The target is a bacterial nucleotidyltransferase, or possibly one domain of it. Its site spans a helix carrying both nonpolar and charged side chains, together with neighbouring strands, loops and a short second helix.

Target sequence: MMTQRTIVAALNGKRAYMHEQFGVKKLALFGSFAAGTAGKSSDVDLIIEFDRPIGLKFMRLAEYLEKLLGRKVDVLTPDGLKGIRTKTAADSIRKGLKYV

Starting minibinder, 94 residues: SRLSSEEQARSYLKRSGPGSLDNLDRPNSREALRESVREVPFSVDEYASYLRAVYEGFGADRAIEVYAILAETDDPEARARIRAARRRVLREAQ

The predicted pose of the binder on its target:
């Protein structure tokens, strides 16, 4: 079963690759894996900050992360977080971040 | 599920915030689209997935703009795939 620790280790092991190939600058867990409430079918929720726009390469990053982690991944950016209209939901995400 | 690639493109485009596709007026964002076409031999299905996500998330005018940027490529194989993807997405939208 994938755990927070296993996910963090896998992501950290690939930080240089993800930076070089996809521009990944910062990366944090949120949602059920960050909170320790994930079940066996839970998606991995990530906030990713990029150092440059990556265009269509996002689709290859998403495929890469799903292959690396063995489950569906949902990606949010810091700008996307600002677009969440429910302040309580946005604040909850910010408070629960587990930086990788 | 491997269907998550298209779902992730939609989520990414909608959740990247005010800078995502709204940033197509920024030169770096337009160039990143062009670089993607040059660097990766995306399939018709992959181009269609991206264009469909743009259409569904931001409307037809934005999808036309993205298509025009992608179609600037000098690579005839990429251009043919992009044209095929556009035809597919337009057919679906009718």
């Amino acid at each position: 079963m994938m755990t927070q620790r296993t996910i963090v280790a896998a992501l950290n092991g690939k930080r240089a690759y993800m930076h070089e190939q996809f521009g990944v600058k910062k990366l944090a867990l949120f949602g059920s894996f960050a909170a320790g409430t994930a079940g066996k079918s839970s998606d991995v929720d990530l906030i990713i900050e990029f150092d440059r726009p990556i265009g269509l390469k996002f689709m290859r990053l998403a495929e890469y992360l799903e292959k690396l982690l063995g489950r569906k991944v949902d990606v949010l950016t810091p700008d996307g977080l600002k677009g969440i209209r429910t302040k309580t939901a946005a604040d909850s995400i910010r408070k629960g971040l587990k930086y990788v | 599920s491997r269907l998550s690639s298209e779902e992730q493109a939609r989520s990414y485009l909608k959740r990247s915030g005010p800078g995502s596709l709204d940033n197509l007026d920024r030169p770096n964002s337009r160039e990143a689209l062009r670089e993607s076409v040059r660097e990766v031999p995306f399939s018709v299905d992959e181009y269609a997935s991206y264009l469909r996500a743009v259409y569904e998330g931001f409307g037809a005018d934005r999808a036309i703009e993205v298509y025009a940027i992608l179609a600037e490529t000098d690579d005839p194989e990429a251009r043919a795939r992009i044209r095929a993807a556009r035809r597919r997405v337009l057919r679906e939208a009718q």

Every structure here is computed, and every binding outcome is inferred from those structures rather than measured. Each mutant carries changes to the binder and is compared with the current lead, which at first is the starting design.

Any binding penalty from Y12A/A32N?

Result: Yes, a large predicted penalty. In the lead, binder Y12 rests against target F50 and F58, and binder A32 against target P53 and I54. The mutant cannot be placed reliably, so its contacts are unknown. Removing a ring and adding a polar amide could each spoil a nonpolar fit.

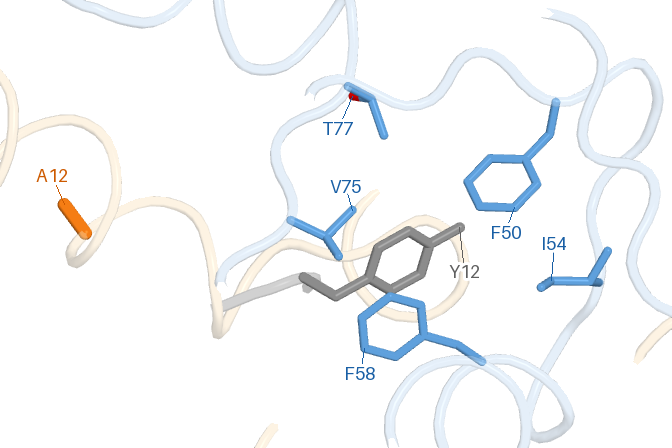
Y12A, with the mutant laid onto the earlier pose, showing the old side chain in gray, the new in orange and target residues including F50, I54 and F58 in blue. Dashes in these pictures mark polar contacts in a single prediction; only those that persist from model to model count as bonds in the text.

Does Q8N strengthen, weaken or preserve binding, by your best estimate?

Result: Preserves it, by this estimate, and the lead stays. Binder Q8 touches target F58 and hydrogen-bonds to the backbone of target V73 and V75, whereas the shorter asparagine meets target A62. The contacts do not explain why losing those bonds costs so little.

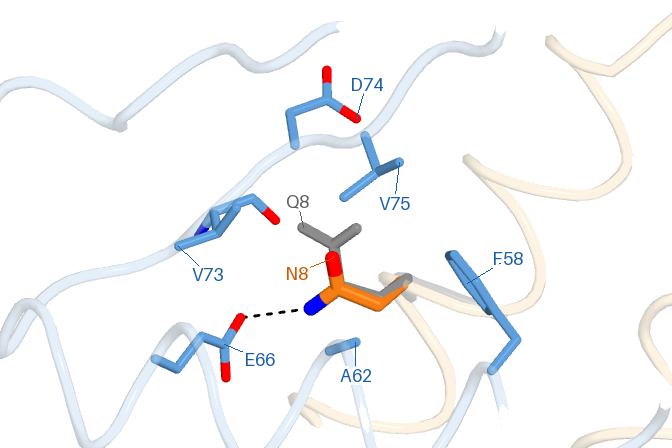
Q8N beside target F58, A62, V73 and V75.

Is the A9I mutant a weaker or stronger partner for the target?

Result: Stronger, the prediction suggests, and it becomes the current lead. In the binder's first helix, A9 only grazes target F58, while isoleucine reaches both F58 and M59. The larger side chain probably buries more of this nonpolar patch.

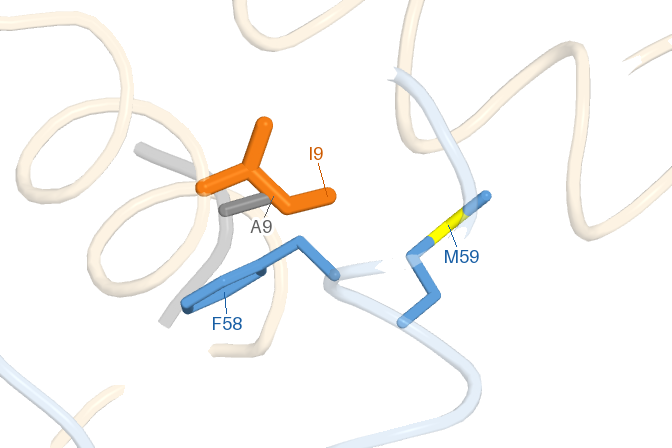
A9I beside target F58 and M59, with the old binder laid onto the new pose.

Will the target be bound less tightly after L3P/Q8E?

Result: Yes, far less tightly in the prediction, so neither change is kept. Binder L3 lies against target D74 and L76, contacts that proline loses. Binder Q8 touches target F58 and D74 and bonds to the V75 backbone; glutamate instead brings a negative charge near D74. Lost packing and repulsion may both contribute.

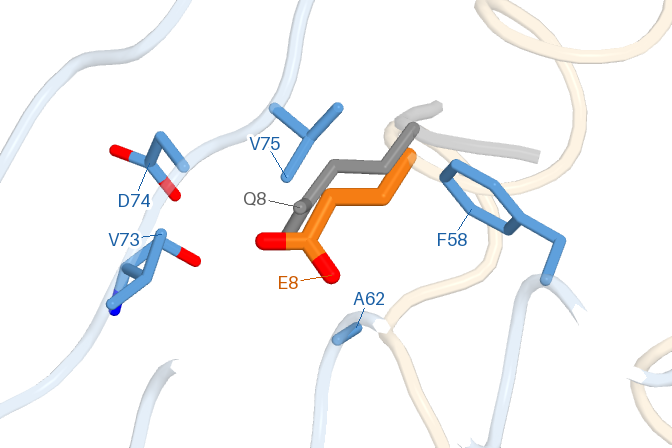
Q8E beside target F58, D74 and V75.

Can you tell whether L3M/Y12P damages the interface?

Result: Yes, predicted binding suffers, and the lead stays. Methionine fails to keep binder L3's hold on target D74 and L76. Proline loses binder Y12's contacts with target F50, I54 and F58 and its hydrogen bonds to the I54 and G55 backbone. The binder shifts, perhaps partly because proline disturbs its first helix.

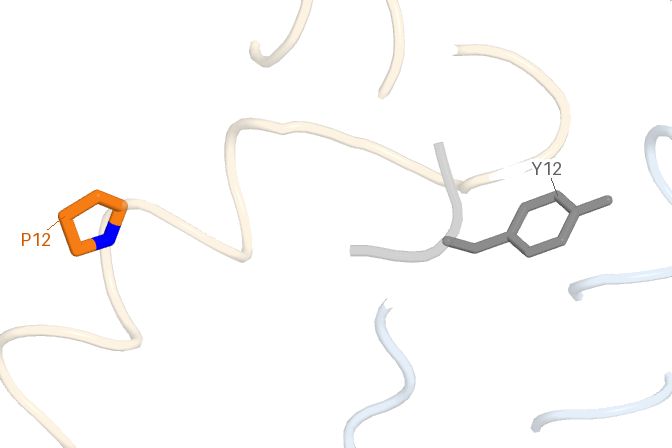
Y12P, with the old binder laid onto the new pose and no target residue near enough to draw.

Would you estimate that Q8F improves, impairs or maintains binding?

Result: It is predicted to impair binding and is dropped. The ring finds target F50, F58, A62 and V75, but cannot make glutamine's hydrogen bond to the V75 backbone. The pose moves, and binder S1 and L3 lose their contacts with target D74. The added nonpolar contact apparently does not repay these losses.

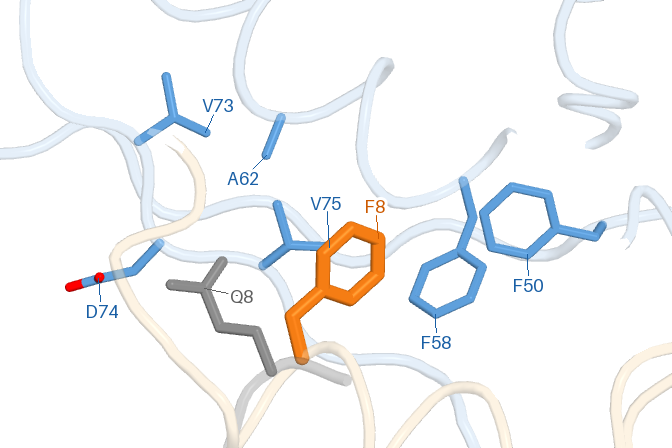
Q8F among target F50, F58, A62 and V75.

Any binding penalty from S29V/Y50F?

Result: None; it is a predicted bonus, and both changes join the lead. Binder position 29 skims target P53 before and after, and binder position 50 stays against target L56 and M59. Shedding hydroxyl groups may suit these nonpolar surroundings, but neither change can be credited alone.

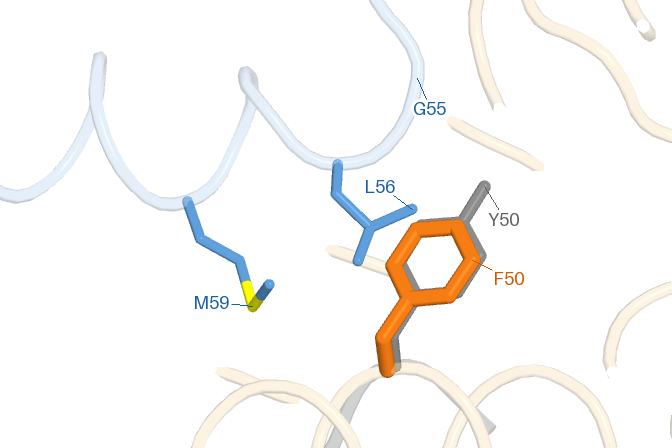
Y50F beside target G55, L56 and M59.

What is your best estimate: does R15G strengthen, weaken or preserve binding?

Result: Strengthens, by this estimate, giving a new lead. Binder R15, in a loop, leans on target D79, whereas glycine only brushes target T77, D79 and G80. Binder Y12 gains contact with target T77. Glycine may let the loop settle more comfortably, though the contacts offer no clear explanation.

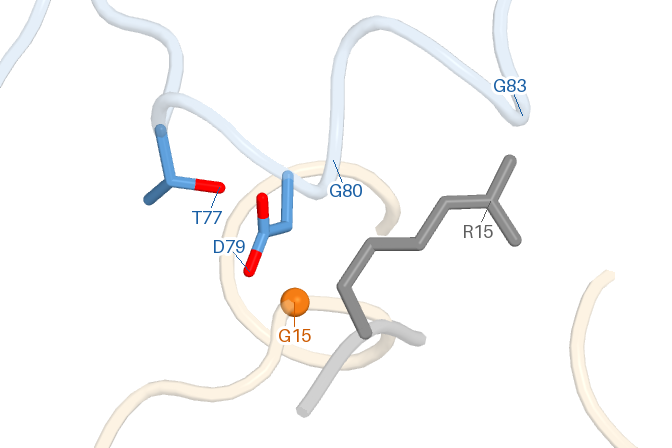
R15G near target T77, D79 and G80.

Is the F42L/F50M mutant a weaker or stronger partner?

Result: Weaker, as modelled, so the lead stands. Binder F42 covers target L56, M59 and R60, and leucine loses R60. Binder F50 covers target L56 and M59, and methionine loses M59. Both replacements are nonpolar, which suggests that the breadth of the rings matters too.

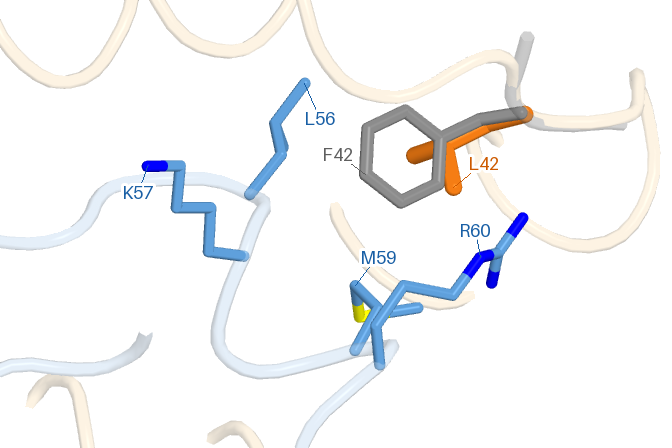
F42L beside target L56, M59 and R60.

Will the target be held less tightly after Y47L/F50K?

Result: Yes, predicted binding is far weaker, and the mutant is set aside. Leucine loses binder Y47's contact with target L56. Lysine still lies along target L56 and M59, as binder F50 does, but brings a charge to a nonpolar patch, where shielding it from water is probably costly.

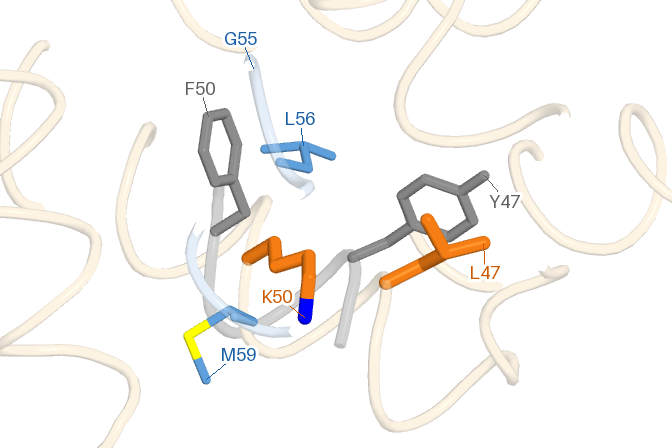
Y47L/F50K beside target G55, L56 and M59.

Does R2K/E7N damage the interface?

Result: No, binding is expected to hold, and the lead is unchanged. Arginine and lysine at binder position 2 both make only glancing contact around target D43 and D74. Asparagine gives up binder E7's faint touch on target I84. Neither original side chain seems to contribute much in this lead.

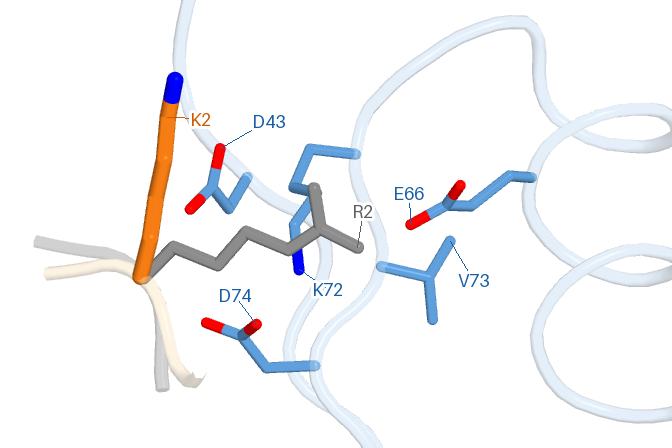
R2K near target D43, K72 and D74.

Is L33Y/P41D likely to improve, impair or maintain binding?

Result: It improves predicted binding, and both changes are carried forward. In the binder's second helix, L33 hardly reaches target G55 and L56, while tyrosine settles against both. Binder position 41 stays at the fringe of target R60. The ring's fit and aspartate's attraction to arginine are both plausible contributors.

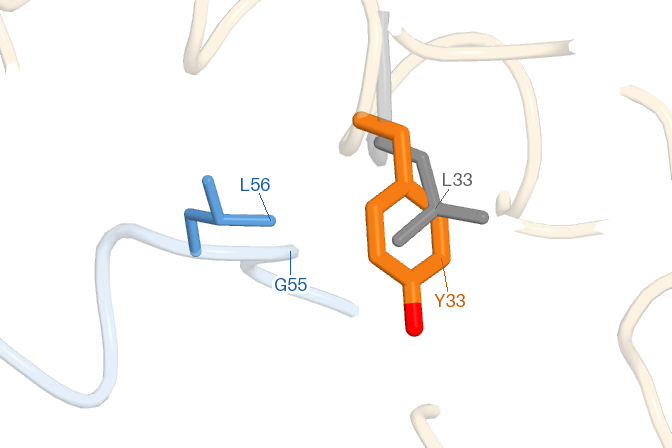
L33Y beside target G55 and L56.

Any binding penalty from Y12E/N28V?

Result: Yes, a heavy one is predicted, and the lead stays. Glutamate retains binder Y12's contact with target F58 but loses target F50, I54 and the backbone hydrogen bonds. Binder position 28 touches target P53 either way. A charge in the ring's nonpolar niche is the likelier culprit, though it is not tested alone.

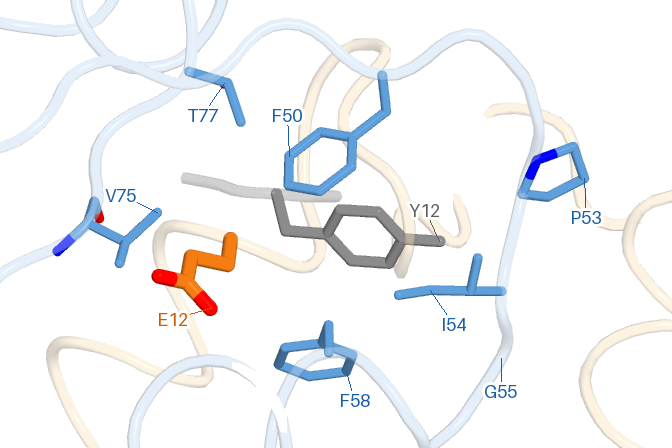
Y12E among target F50, I54, G55 and F58.

By your estimate, does Y12H/E46A strengthen, weaken or preserve binding?

Result: Weakens it greatly, by this estimate, so neither change is kept. Histidine touches target F58 and V75 and bonds to the V75 backbone, abandoning tyrosine's links to target F50, I54 and G55. Alanine removes binder E46's salt bridge to target R60 and most of its contact with M59. Any relief from repulsion by target E63 appears too small to compensate.

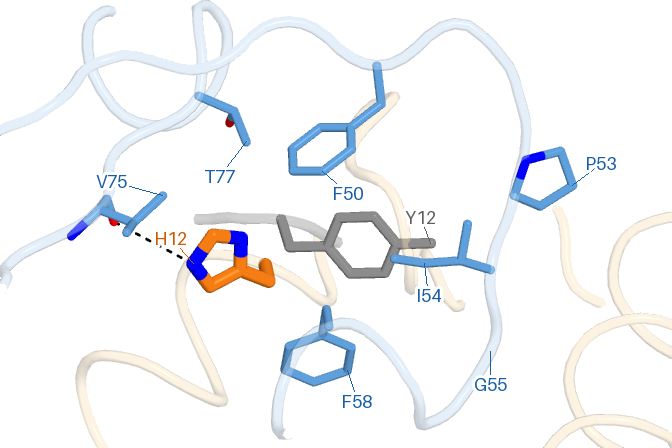
Y12H among target F50, I54, F58 and V75.

Does S1Y/A32I make a weaker or stronger partner for the target?

Result: Weaker, according to the prediction, and the lead stands. Binder S1 sits loosely by target D43 and D74, while tyrosine reaches target F30, G31, D45 and I93. Isoleucine keeps binder A32's contacts with target P53 and I54, but binder N28 and V29 lose P53, and binder Y33 loses target L56. Added bulk at either position may unseat the second helix.

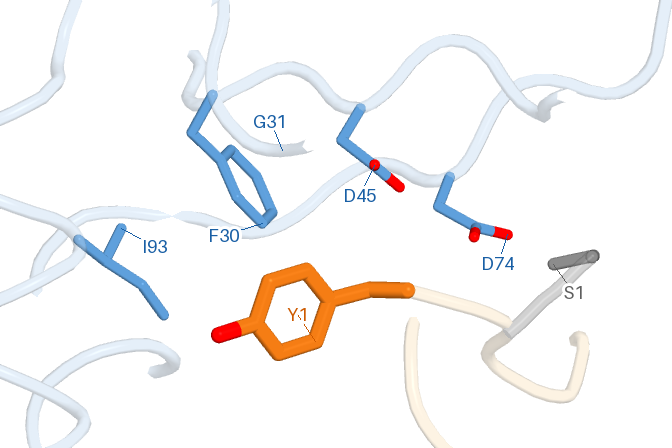
S1Y near target F30, G31, D45 and I93, with the old binder laid onto the new pose.

Will the target be bound less tightly after S5R/S49L?

Result: No, more tightly as modelled, and this mutant becomes the lead. Neither serine has a consistent partner on the target. Binder R5 now lies against target A62 and forms a salt bridge with target E66, while binder L49 meets target M59. Each matches the local chemistry, so either or both may help.

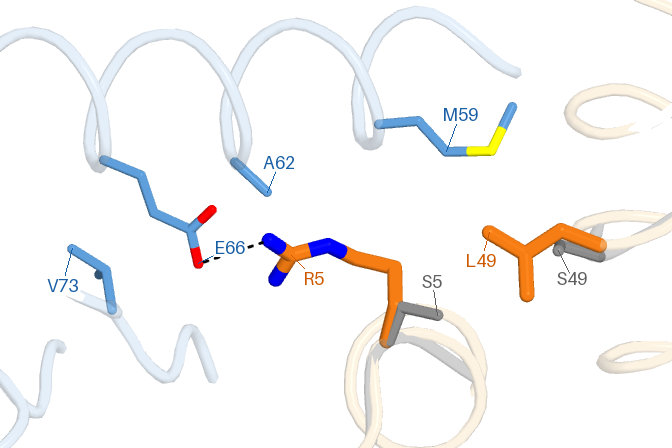
S5R/S49L beside target M59, A62 and E66.

Can you tell whether L49F/F50V damages the interface?

Result: Yes, predicted binding suffers badly, and both changes are dropped. Binder position 49 still touches target M59, and position 50 still touches target L56 and M59, so these contacts do not explain the loss. Valine may underfill the space or suit the helix poorly, and the new ring may crowd its neighbours.

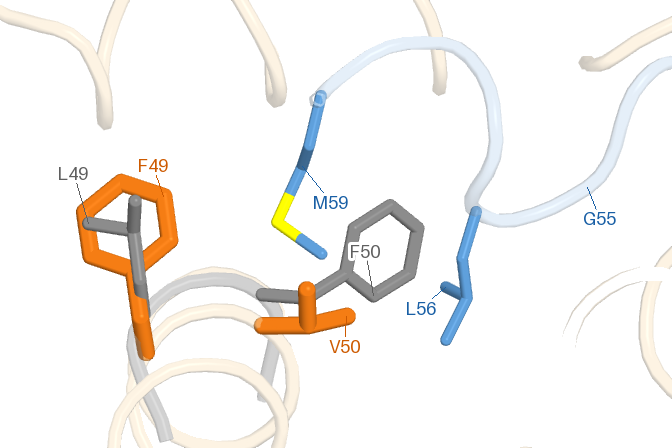
L49F/F50V beside target G55, L56 and M59.

The best design overall is the lead reached with S5R/S49L, which differs from the start by S5R/A9I/R15G/S29V/L33Y/P41D/S49L/Y50F. Its predicted binding is far better than that of the start, and its interface is modelled with confidence.

Final sequence: SRLSREEQIRSYLKGSGPGSLDNLDRPNVREAYRESVREVDFSVDEYALFLRAVYEGFGADRAIEVYAILAETDDPEARARIRAARRRVLREAQ

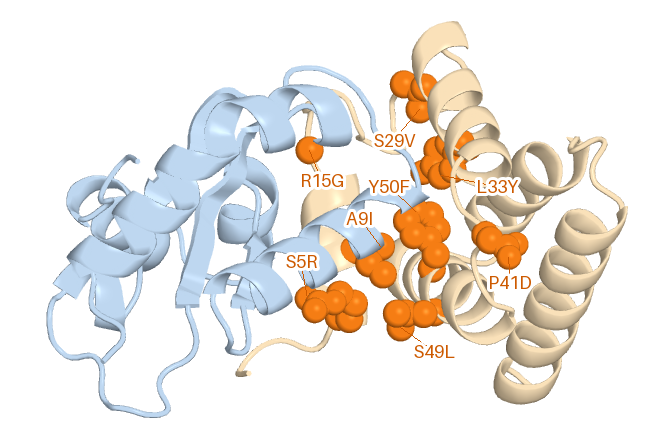
The whole final complex, with the target in pale blue, the binder in pale orange and side chains that differ from the start as orange spheres.

The predictions favor a binder that covers the target's nonpolar patch closely. Tyrosine at binder position 12 fits against target F50, I54 and F58 while bonding to the backbone, and isoleucine at position 9 extends the cover over target F58 and M59. Around target L56 and M59, the favored set is aromatic rings at binder positions 33, 42, 47 and 50 with leucine at 49, although this evidence comes from paired changes.

At the edges, the favored design pairs binder R5, E39 and E46 with target E66, K57 and R60, respectively. It also has leucine at binder position 3, a neutral amide at 8, glycine at 15 and a small residue at 32. The predictions argue against replacing binder Y12, putting a ring or a negative charge at position 8, or trading the ring at binder position 50 for a smaller or charged side chain. Extra bulk appears useful where it fills a gap without displacing existing contacts.